Biochemist: What surface does the binder cover on our target, the putative sugar epimerase YhfK from Streptomycetaceae?

The target is: MYITVLGATGRTGRIVVERLLAQGHSVRAAVRKSKNAAGLNADLVTFDLTSSDPDRFAAVFAGTDAVINAAATSSMMKKQADLVDRAGVIAAIDAAAALGVKRWIQVSMMGSGESGRVPVYLRAIGQAKHAADTHLAASGMAWTVVRPPWLTDGPAAGLVTVGERVPEGSLTRADLAAVAVECLDATTTHDRMLEVTSGDLPIREALRSLI

The starting 94-residue minibinder is: MSEEELLKLLKEIVESLKKEAKKYSPKVRKELLKALEELEKAAKEGAYSPKIDDGGRLNLSRGKPEDDYDDDPPPKPKKDTIGTFDLDKPKKKK

Backbone model:
């Protein structure tokens, strides 16, 4: 498949790109600054979710079979979260659907849409992600929303718990990337909002046993 | 959340970290007090950039907020940095 990865130079996004290439996919890495793409053996496209250029999506999604969005702002400012995680992602979803993209996998966050579960200091980011997740669900693409807890670095354990609602905990960025990539071939994950945390089931088994 | 509410929240987070650090090192406490002073100064100038990453690391810096959706390398300490703090990790429910 030909996969476009948004947020490809981020800590999770780099691992997503590496896993896709290792599985024999062709990858287009969307990057804001090509200098930050050192070590990525993917096709590069310069892209900024916050750009007002209406034509910014054509090169990003041309010939793309699926999108994995690992982009996320770290800004606590509402204006910045709305520019990136809400408006930018919504525009990208609309453009991908219009350009014939069939599959979208979204890295979101646990507790988005449930204000009592999101710490106040994540409220702006959580609200932006929830709006984009809701828009994705109405896009007509085969979509999956993956909602991790706090992320850590470290090697993939390959063991998770997945469901509509799971206990909070932690997840390595390597395991999050593995889950996102496995969703490409797991039809059980289509049209689902899934919480994912470290657990006891192999990733493939956890995803294929949904329903 | 207004910018005033956000600034109050940031001060409370740094104060909480200061209280936890009081048992470890006078140097760390002095650095946290300095960060509070720098945060108030930057906020009066309308020029601060509060960020929290997906692992719970709080970064306070001067200047206009920049979009950092994991495209850039992790920030290094710079003269624009007010402070960098690890927030408490999620805890299991009792």
């Amino acid at each position: 498949m030909y996969i476009t990865v948004l947020g490809a130079t981020g800590r999770t996004g780099r691992i997503v790109v590496e896993r896709l290439l290792a599985q024999g996919h062709s990858v287009r890495a969307a990057v804001r600054k090509s200098k930050n793409a050192a070590g990525l053996n993917a096709d590069l496209v310069t892209f900024d979710l916050t750009s007002s250029d209406p034509d910014r999506f054509a090169a990003v999604f041309a010939g793309t079979d699926a999108v994995i969005n690992a982009a996320a702002t770290s800004s606590m400012m509402k204006k910045q979260a709305d520019l990136v995680d809400r408006a930018g992602v919504i525009a990208a979803i609309d453009a991908a659907a219009a350009l014939g993209v069939k599959r979208w996998i979204q890295v979101s966050m646990m507790g988005s849409g449930e204000s009592g579960r999101v710490p106040v200091y994540l409220r702006a980011i959580g609200q932006a992600k929830h709006a984009a997740d809701t828009h994705l669900a109405a896009s007509g693409m085969a979509w999956t929303v993956v909602r991790p807890p706090w992320l850590t670095d470290g090697p993939a354990a390959g063991l998770v718990t997945v469901g509509e609602r799971v206990p909070e905990g932690s997840l390595t960025r390597a395991d999050l990337a593995a889950v996102a990539v496995e969703c490409l071939d797991a039809t059980t994950t289509h049209d689902r909002m899934l919480e994912v945390t470290s657990g006891d089931l192999p990733i493939r088994e956890a995803l294929r046993s949904l329903i | 959340m207004s910018e005033e509410e956000l600034l109050k929240l940031l001060k409370e987070i740094v104060e909480s970290l200061k209280k936890e650090a009081k048992k470890y090192s006078p140097k760390v406490r002095k650095e946290l007090l300095k960060a509070l002073e720098e945060l108030e100064k930057a906020a009066k100038e309308g020029a601060y950039s509060p960020k929290i990453d997906d692992g719970g690391r709080l970064n306070l810096s001067r200047g206009k907020p920049e979009d950092d959706y994991d495209d850039d390398p992790p920030p290094k300490p710079k003269k624009d940095t007010i402070g960098t703090f690890d927030l408490d990790k999620p805890k299991k429910k009792k």

Structural biologist: Mostly loops and neighbouring helices. Target M76, M77, Y121 and W150 offer hydrophobic surface, while R11, R32 and R173 supply positive charge. All structures and binding outcomes here are computed predictions, not measurements.

Biochemist: The first candidate changes the binder by Y48F and P50V. Good or bad for binding?

Structural biologist: Very bad, as predicted. Binder P50 originally lies against target M76 and M77, with a backbone hydrogen bond to M76, while Y48 has no steady contact. The variant has no reliable placement, and neither change can be singled out.

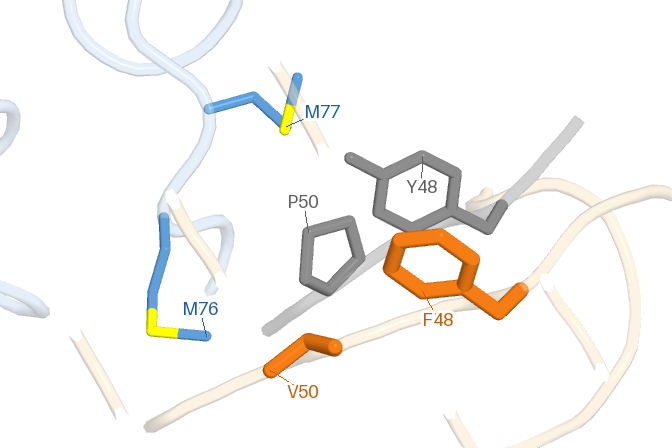
P50V and Y48F near target M76 and M77, with old side chains gray, new ones orange and target residues blue. The close-ups each come from a single predicted structure, whose polar contacts are dashed; a bond that most other predictions lack is treated as absent in the text.

Biochemist: Which way does binding move with I52T and Y69S?

Structural biologist: Sharply downward, in the prediction. Binder I52 nestles among target M76, Y121, L122 and W150, and binder Y69 against R32, L49, A71, A72 and V84. Smaller polar side chains probably fill both sites poorly, though no dependable complex emerges to show it.

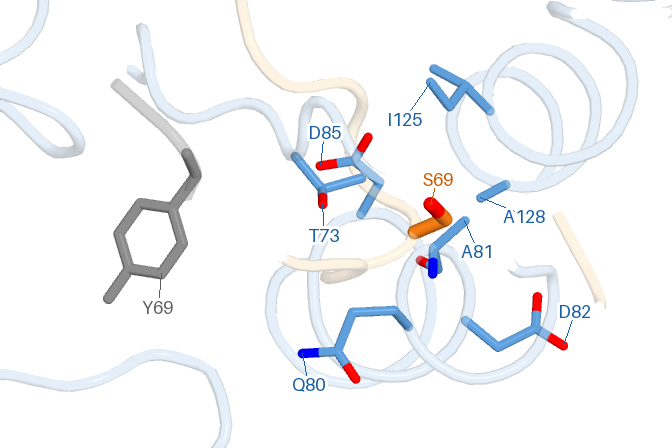
Y69S, overlaid on the earlier pose, near target T73, Q80 and D85.

Biochemist: What happens if we go with K51I and D67T?

Structural biologist: Predicted binding gets much weaker. Binder K51 rests on target S74, and binder D67 touches T50 and V84 and hydrogen-bonds through its backbone to R32. Removing its charge near target D48 might seem helpful, yet the docking becomes uncertain. The contacts don't explain why.

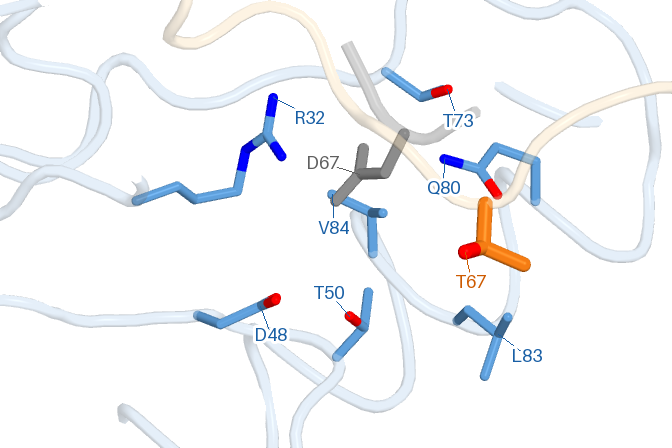
D67T near target R32, D48, T50 and V84.

Biochemist: Do D70Q and D72Q raise binding?

Structural biologist: They don't; they are predicted to lower it greatly, leaving no trustworthy pose. In the starting loop, D70 shares a backbone hydrogen bond with target G10, and D72 grazes target T9. Losing negative charge near an arginine-rich surface may be the cost.

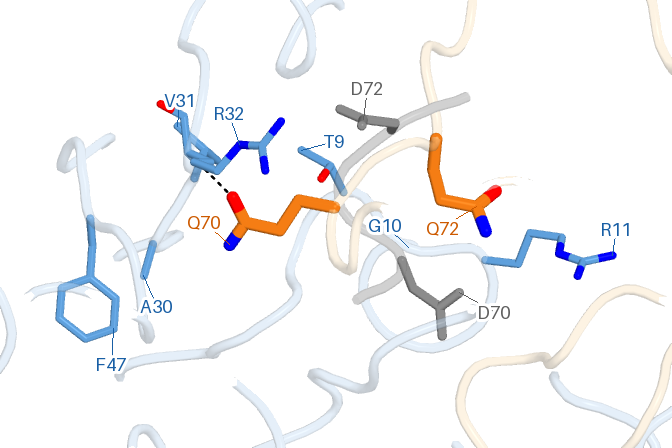
D70Q and D72Q near target T9, G10, R11 and R32.

Biochemist: Would binding suffer with L6Y and L87F?

Structural biologist: Yes, modelled binding suffers badly. L6, in the binder's first helix, meets target M76 and M77, and loop residue L87 meets target Y121. Aromatic rings may be too bulky here, but the variant's position is too uncertain to tell.

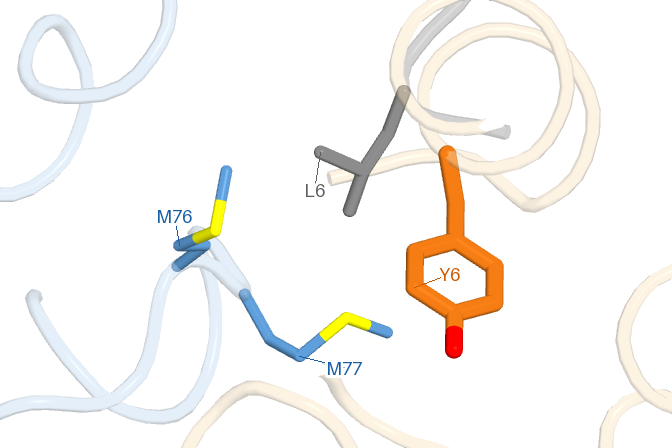
L6Y, overlaid on the earlier pose, near target M76 and M77.

Biochemist: Does G55K with E66K outperform the current lead, still the starting design?

Structural biologist: No, it is predicted to fall far short, without a clear binding mode. Binder G55 skims target W150, L151 and R173, and binder E66 skims Q80. Lysine near R173 could be repelled, or the loop may need glycine's flexibility.

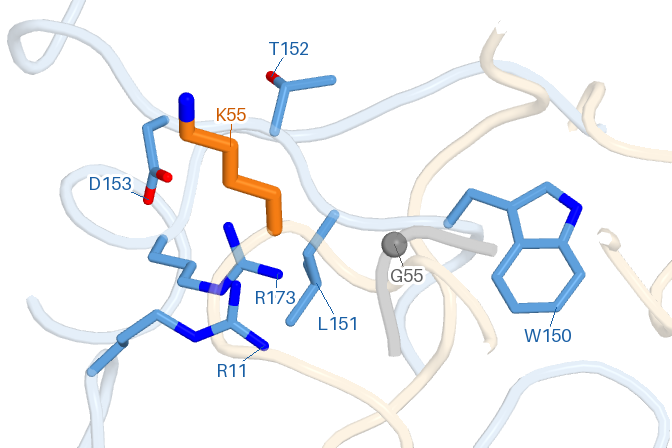
G55K, overlaid on the earlier pose, near target W150, L151 and R173.

Biochemist: Are D53L and D72T good or bad?

Structural biologist: Bad, by a wide computed margin, and no convincing complex forms. Binder strand residue D53 makes a salt bridge with target R11, which leucine cannot keep. That seems costlier than altering D72's faint touch on target T9, but the changes come together.

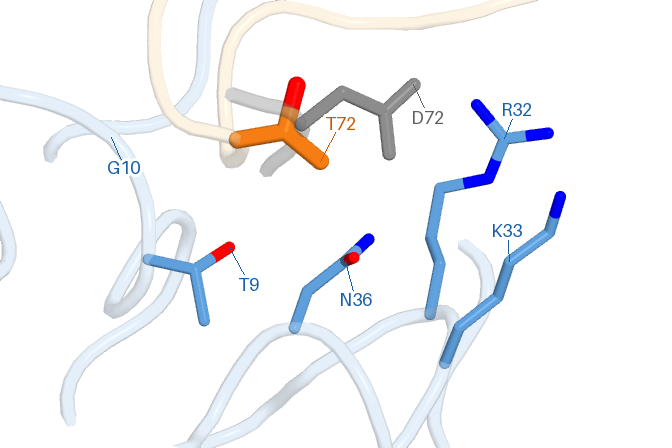
D72T near target T9, G10 and R32.

Biochemist: In which direction do V28A and P50T take binding?

Structural biologist: Steeply down, the prediction says, with the placement unresolved. V28, in the binder's second helix, has no steady target contact. Both P50 replacements fare poorly, so its rigid ring may suit the strand beside target M76, though neither is tested alone.

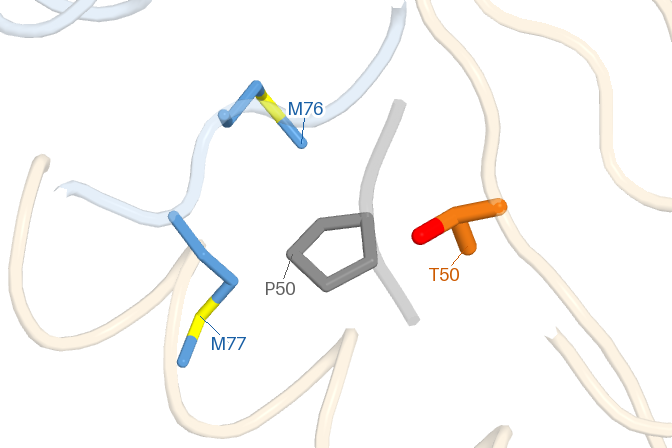
P50T near target M76 and M77.

Biochemist: What happens with D54Q and G56M?

Structural biologist: Expected binding weakens greatly, and the pose is unreliable. Binder D54 forms salt bridges with target R11 and R173 and a backbone hydrogen bond with L151, while binder G56 brushes W150. Both replacements are longer and could crowd this corner.

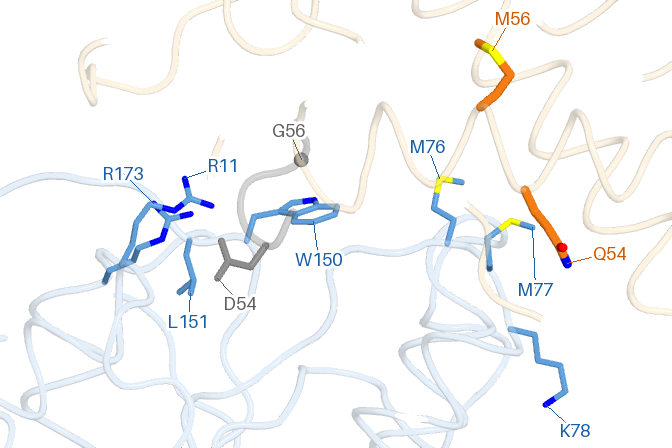
D54Q and G56M, overlaid on the earlier pose, near target R11, W150, L151 and R173.

Biochemist: Does Y69L with L87F raise binding?

Structural biologist: No, predicted binding drops heavily, with no settled arrangement. Binder Y69 hydrogen-bonds to the backbone of target L49, which leucine's side chain cannot do. Neither serine nor leucine seems to replace the ring, although L87F, beside target Y121, could also be responsible here.

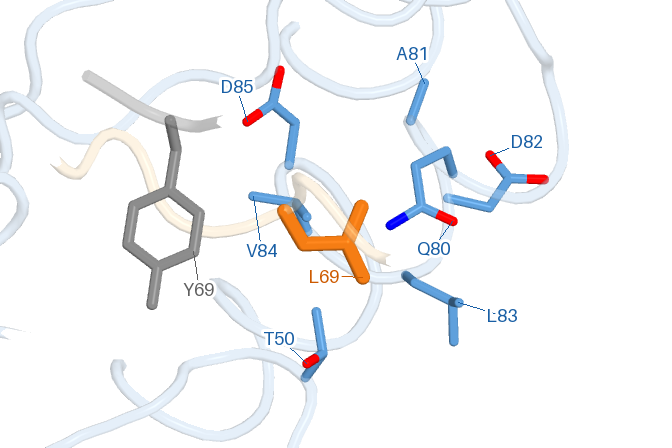
Y69L, overlaid on the earlier pose, near target T50, Q80 and V84.

Biochemist: Would M1V and D70Y hurt binding?

Structural biologist: Yes, severely, in the model. Binder M1 leans on target V120, and binder D70 on G10. Like glutamine, tyrosine at 70 adds bulk and removes charge, either of which might matter, but there is no credible pose to check.

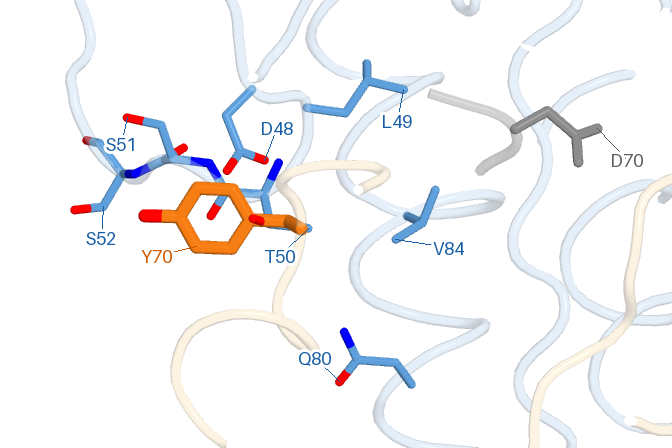
D70Y, overlaid on the earlier pose, near target D48, L49 and T50.

Biochemist: Does L9E with D54S beat the current lead?

Structural biologist: Yes, predicted binding is far better, and this candidate becomes the current lead. Binder L9 lies on target V120 and Y121, whereas E9 lies on M77 and K78 and hydrogen-bonds to the K78 backbone. Binder S54 gives up the salt bridges, keeps the contacts with target L151 and hydrogen-bonds to R173.

The first helix appears to shift. Binder E12 gains a salt bridge with target R123, and I13 settles against target M76 and Y121, while binder M1, E3 and L6 lose contact with V120, M77 and M76, respectively. That reseating may explain the gain, but neither change can take sole credit.

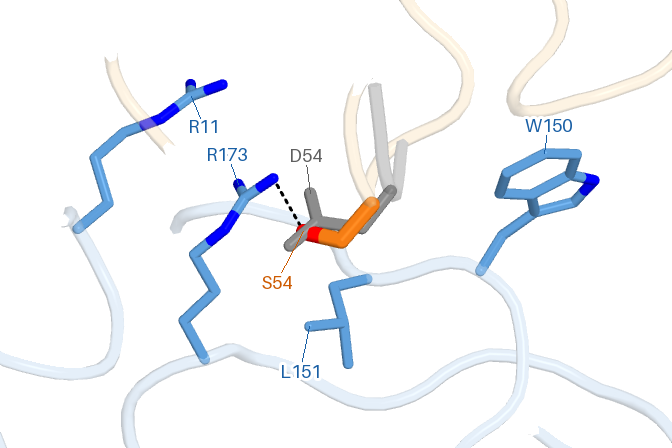
D54S near target R11, L151 and R173.

Biochemist: Starting from that lead, are S54D and P75F good or bad?

Structural biologist: Very bad for predicted binding. The restored aspartate only grazes target R11, T12, L151 and R173, losing serine's hydrogen bonds. Binder R57 approaches the like-charged target R11, binder D68 loses a salt bridge to R32, and Y69 loses a hydrogen bond to the target F47 backbone. Position 75 has no steady contact either way, but losing proline could reshape the loop.

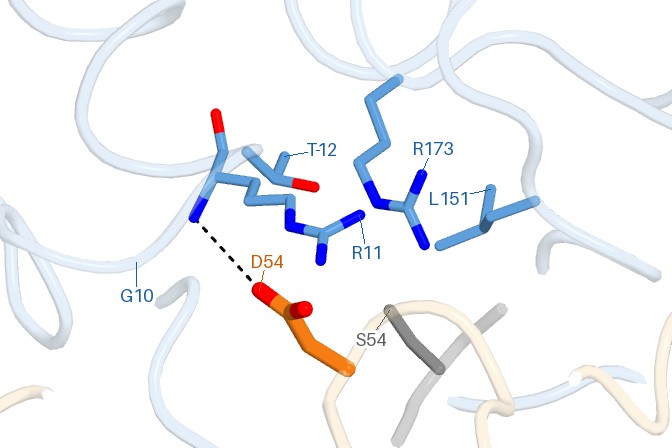
S54D near target R11, T12, L151 and R173.

Biochemist: Which way does binding go with G56F and L87Q?

Structural biologist: Far downward, as computed, with no secure docking. Phenylalanine, like methionine, may not fit where binder G56 skirts target W150. Glutamine also puts a polar group where binder L87 covers target Y121.

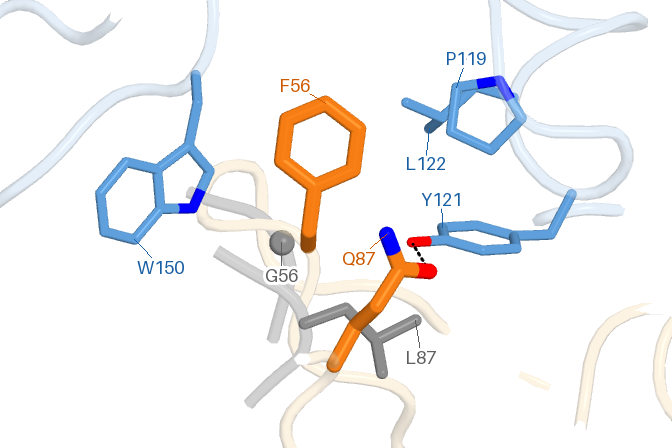
G56F and L87Q near target Y121 and W150.

Biochemist: What if we go with D53R and S54D?

Structural biologist: Modelled binding gets much weaker, and the complex is poorly defined. Arginine at binder 53 would face target R11, plausibly turning attraction into repulsion. Serine's hydrogen bond to target R173 is also at risk.

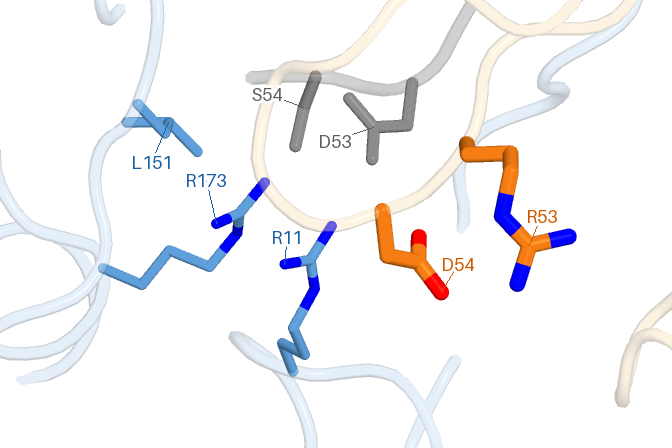
D53R and S54D, overlaid on the earlier pose, near target R11, L151 and R173.

Biochemist: Do Y48F and K51R raise binding?

Structural biologist: They do in the prediction, and both join the current lead. In this binder strand, position 48 touches target M77 before and after, and position 51 stays on S74. Phenylalanine may suit methionine's nonpolar surface, and arginine keeps the charge that K51I removes, but the unchanged contacts don't explain the gain. Y48F is evidently tolerated in this setting.

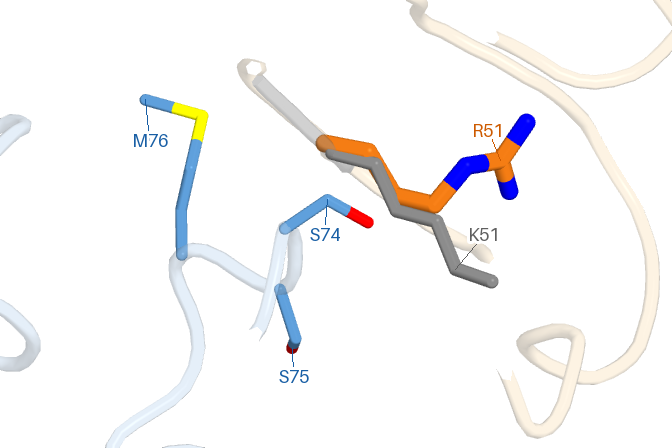
K51R near target S74, S75 and M76.

Biochemist: Would binding suffer with L17K and P73A?

Structural biologist: Yes, it is expected to suffer greatly, with no firm placement, so the lead stands. Binder helix residue L17 sits against target M76 and Y121, where lysine would probably bury a charge. Binder P73 only brushes target R11, though it may stiffen its loop.

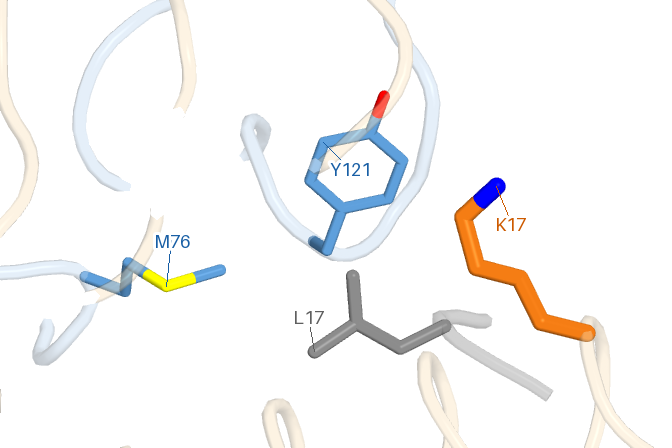
L17K, overlaid on the earlier pose, near target M76 and Y121.

Biochemist: Which design is best overall?

Structural biologist: The one carrying L9E, Y48F, K51R and D54S, predicted to bind far better than the start, with a confidently modelled interface.

Its sequence is: MSEEELLKELKEIVESLKKEAKKYSPKVRKELLKALEELEKAAKEGAFSPRIDSGGRLNLSRGKPEDDYDDDPPPKPKKDTIGTFDLDKPKKKK

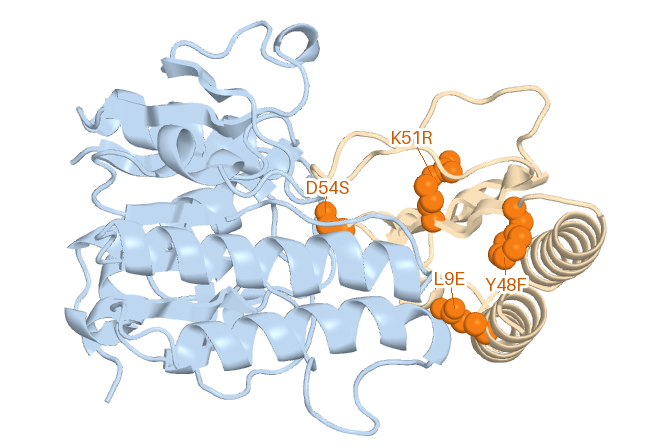
The final complex, with the target pale blue, the binder pale orange and side chains that differ from the start as orange spheres.

Biochemist: So what does this target want from a binder?

Structural biologist: The predictions favor hydrophobic cover for target M76, M77 and Y121, supplied by binder I13, L17, F48, P50, I52 and L87, with backbone hydrogen bonds from the strand to target S74 and M76. Around that core they favor binder E9 by target K78, E12 by R123, a basic residue at 51, and a small hydrogen-bonding serine at 54. Binder Y69 fills the site by target L49, while acidic D53 pairs with target R11, and D71 with R11 and R173.

They disfavor bulk at binder glycines 55 and 56, polar replacements at 17, 52 and 87, losing P50 or Y69, and stripping acids from 53 or the loop spanning 67 to 72. Because every candidate pairs its changes, each single-position preference remains an inference.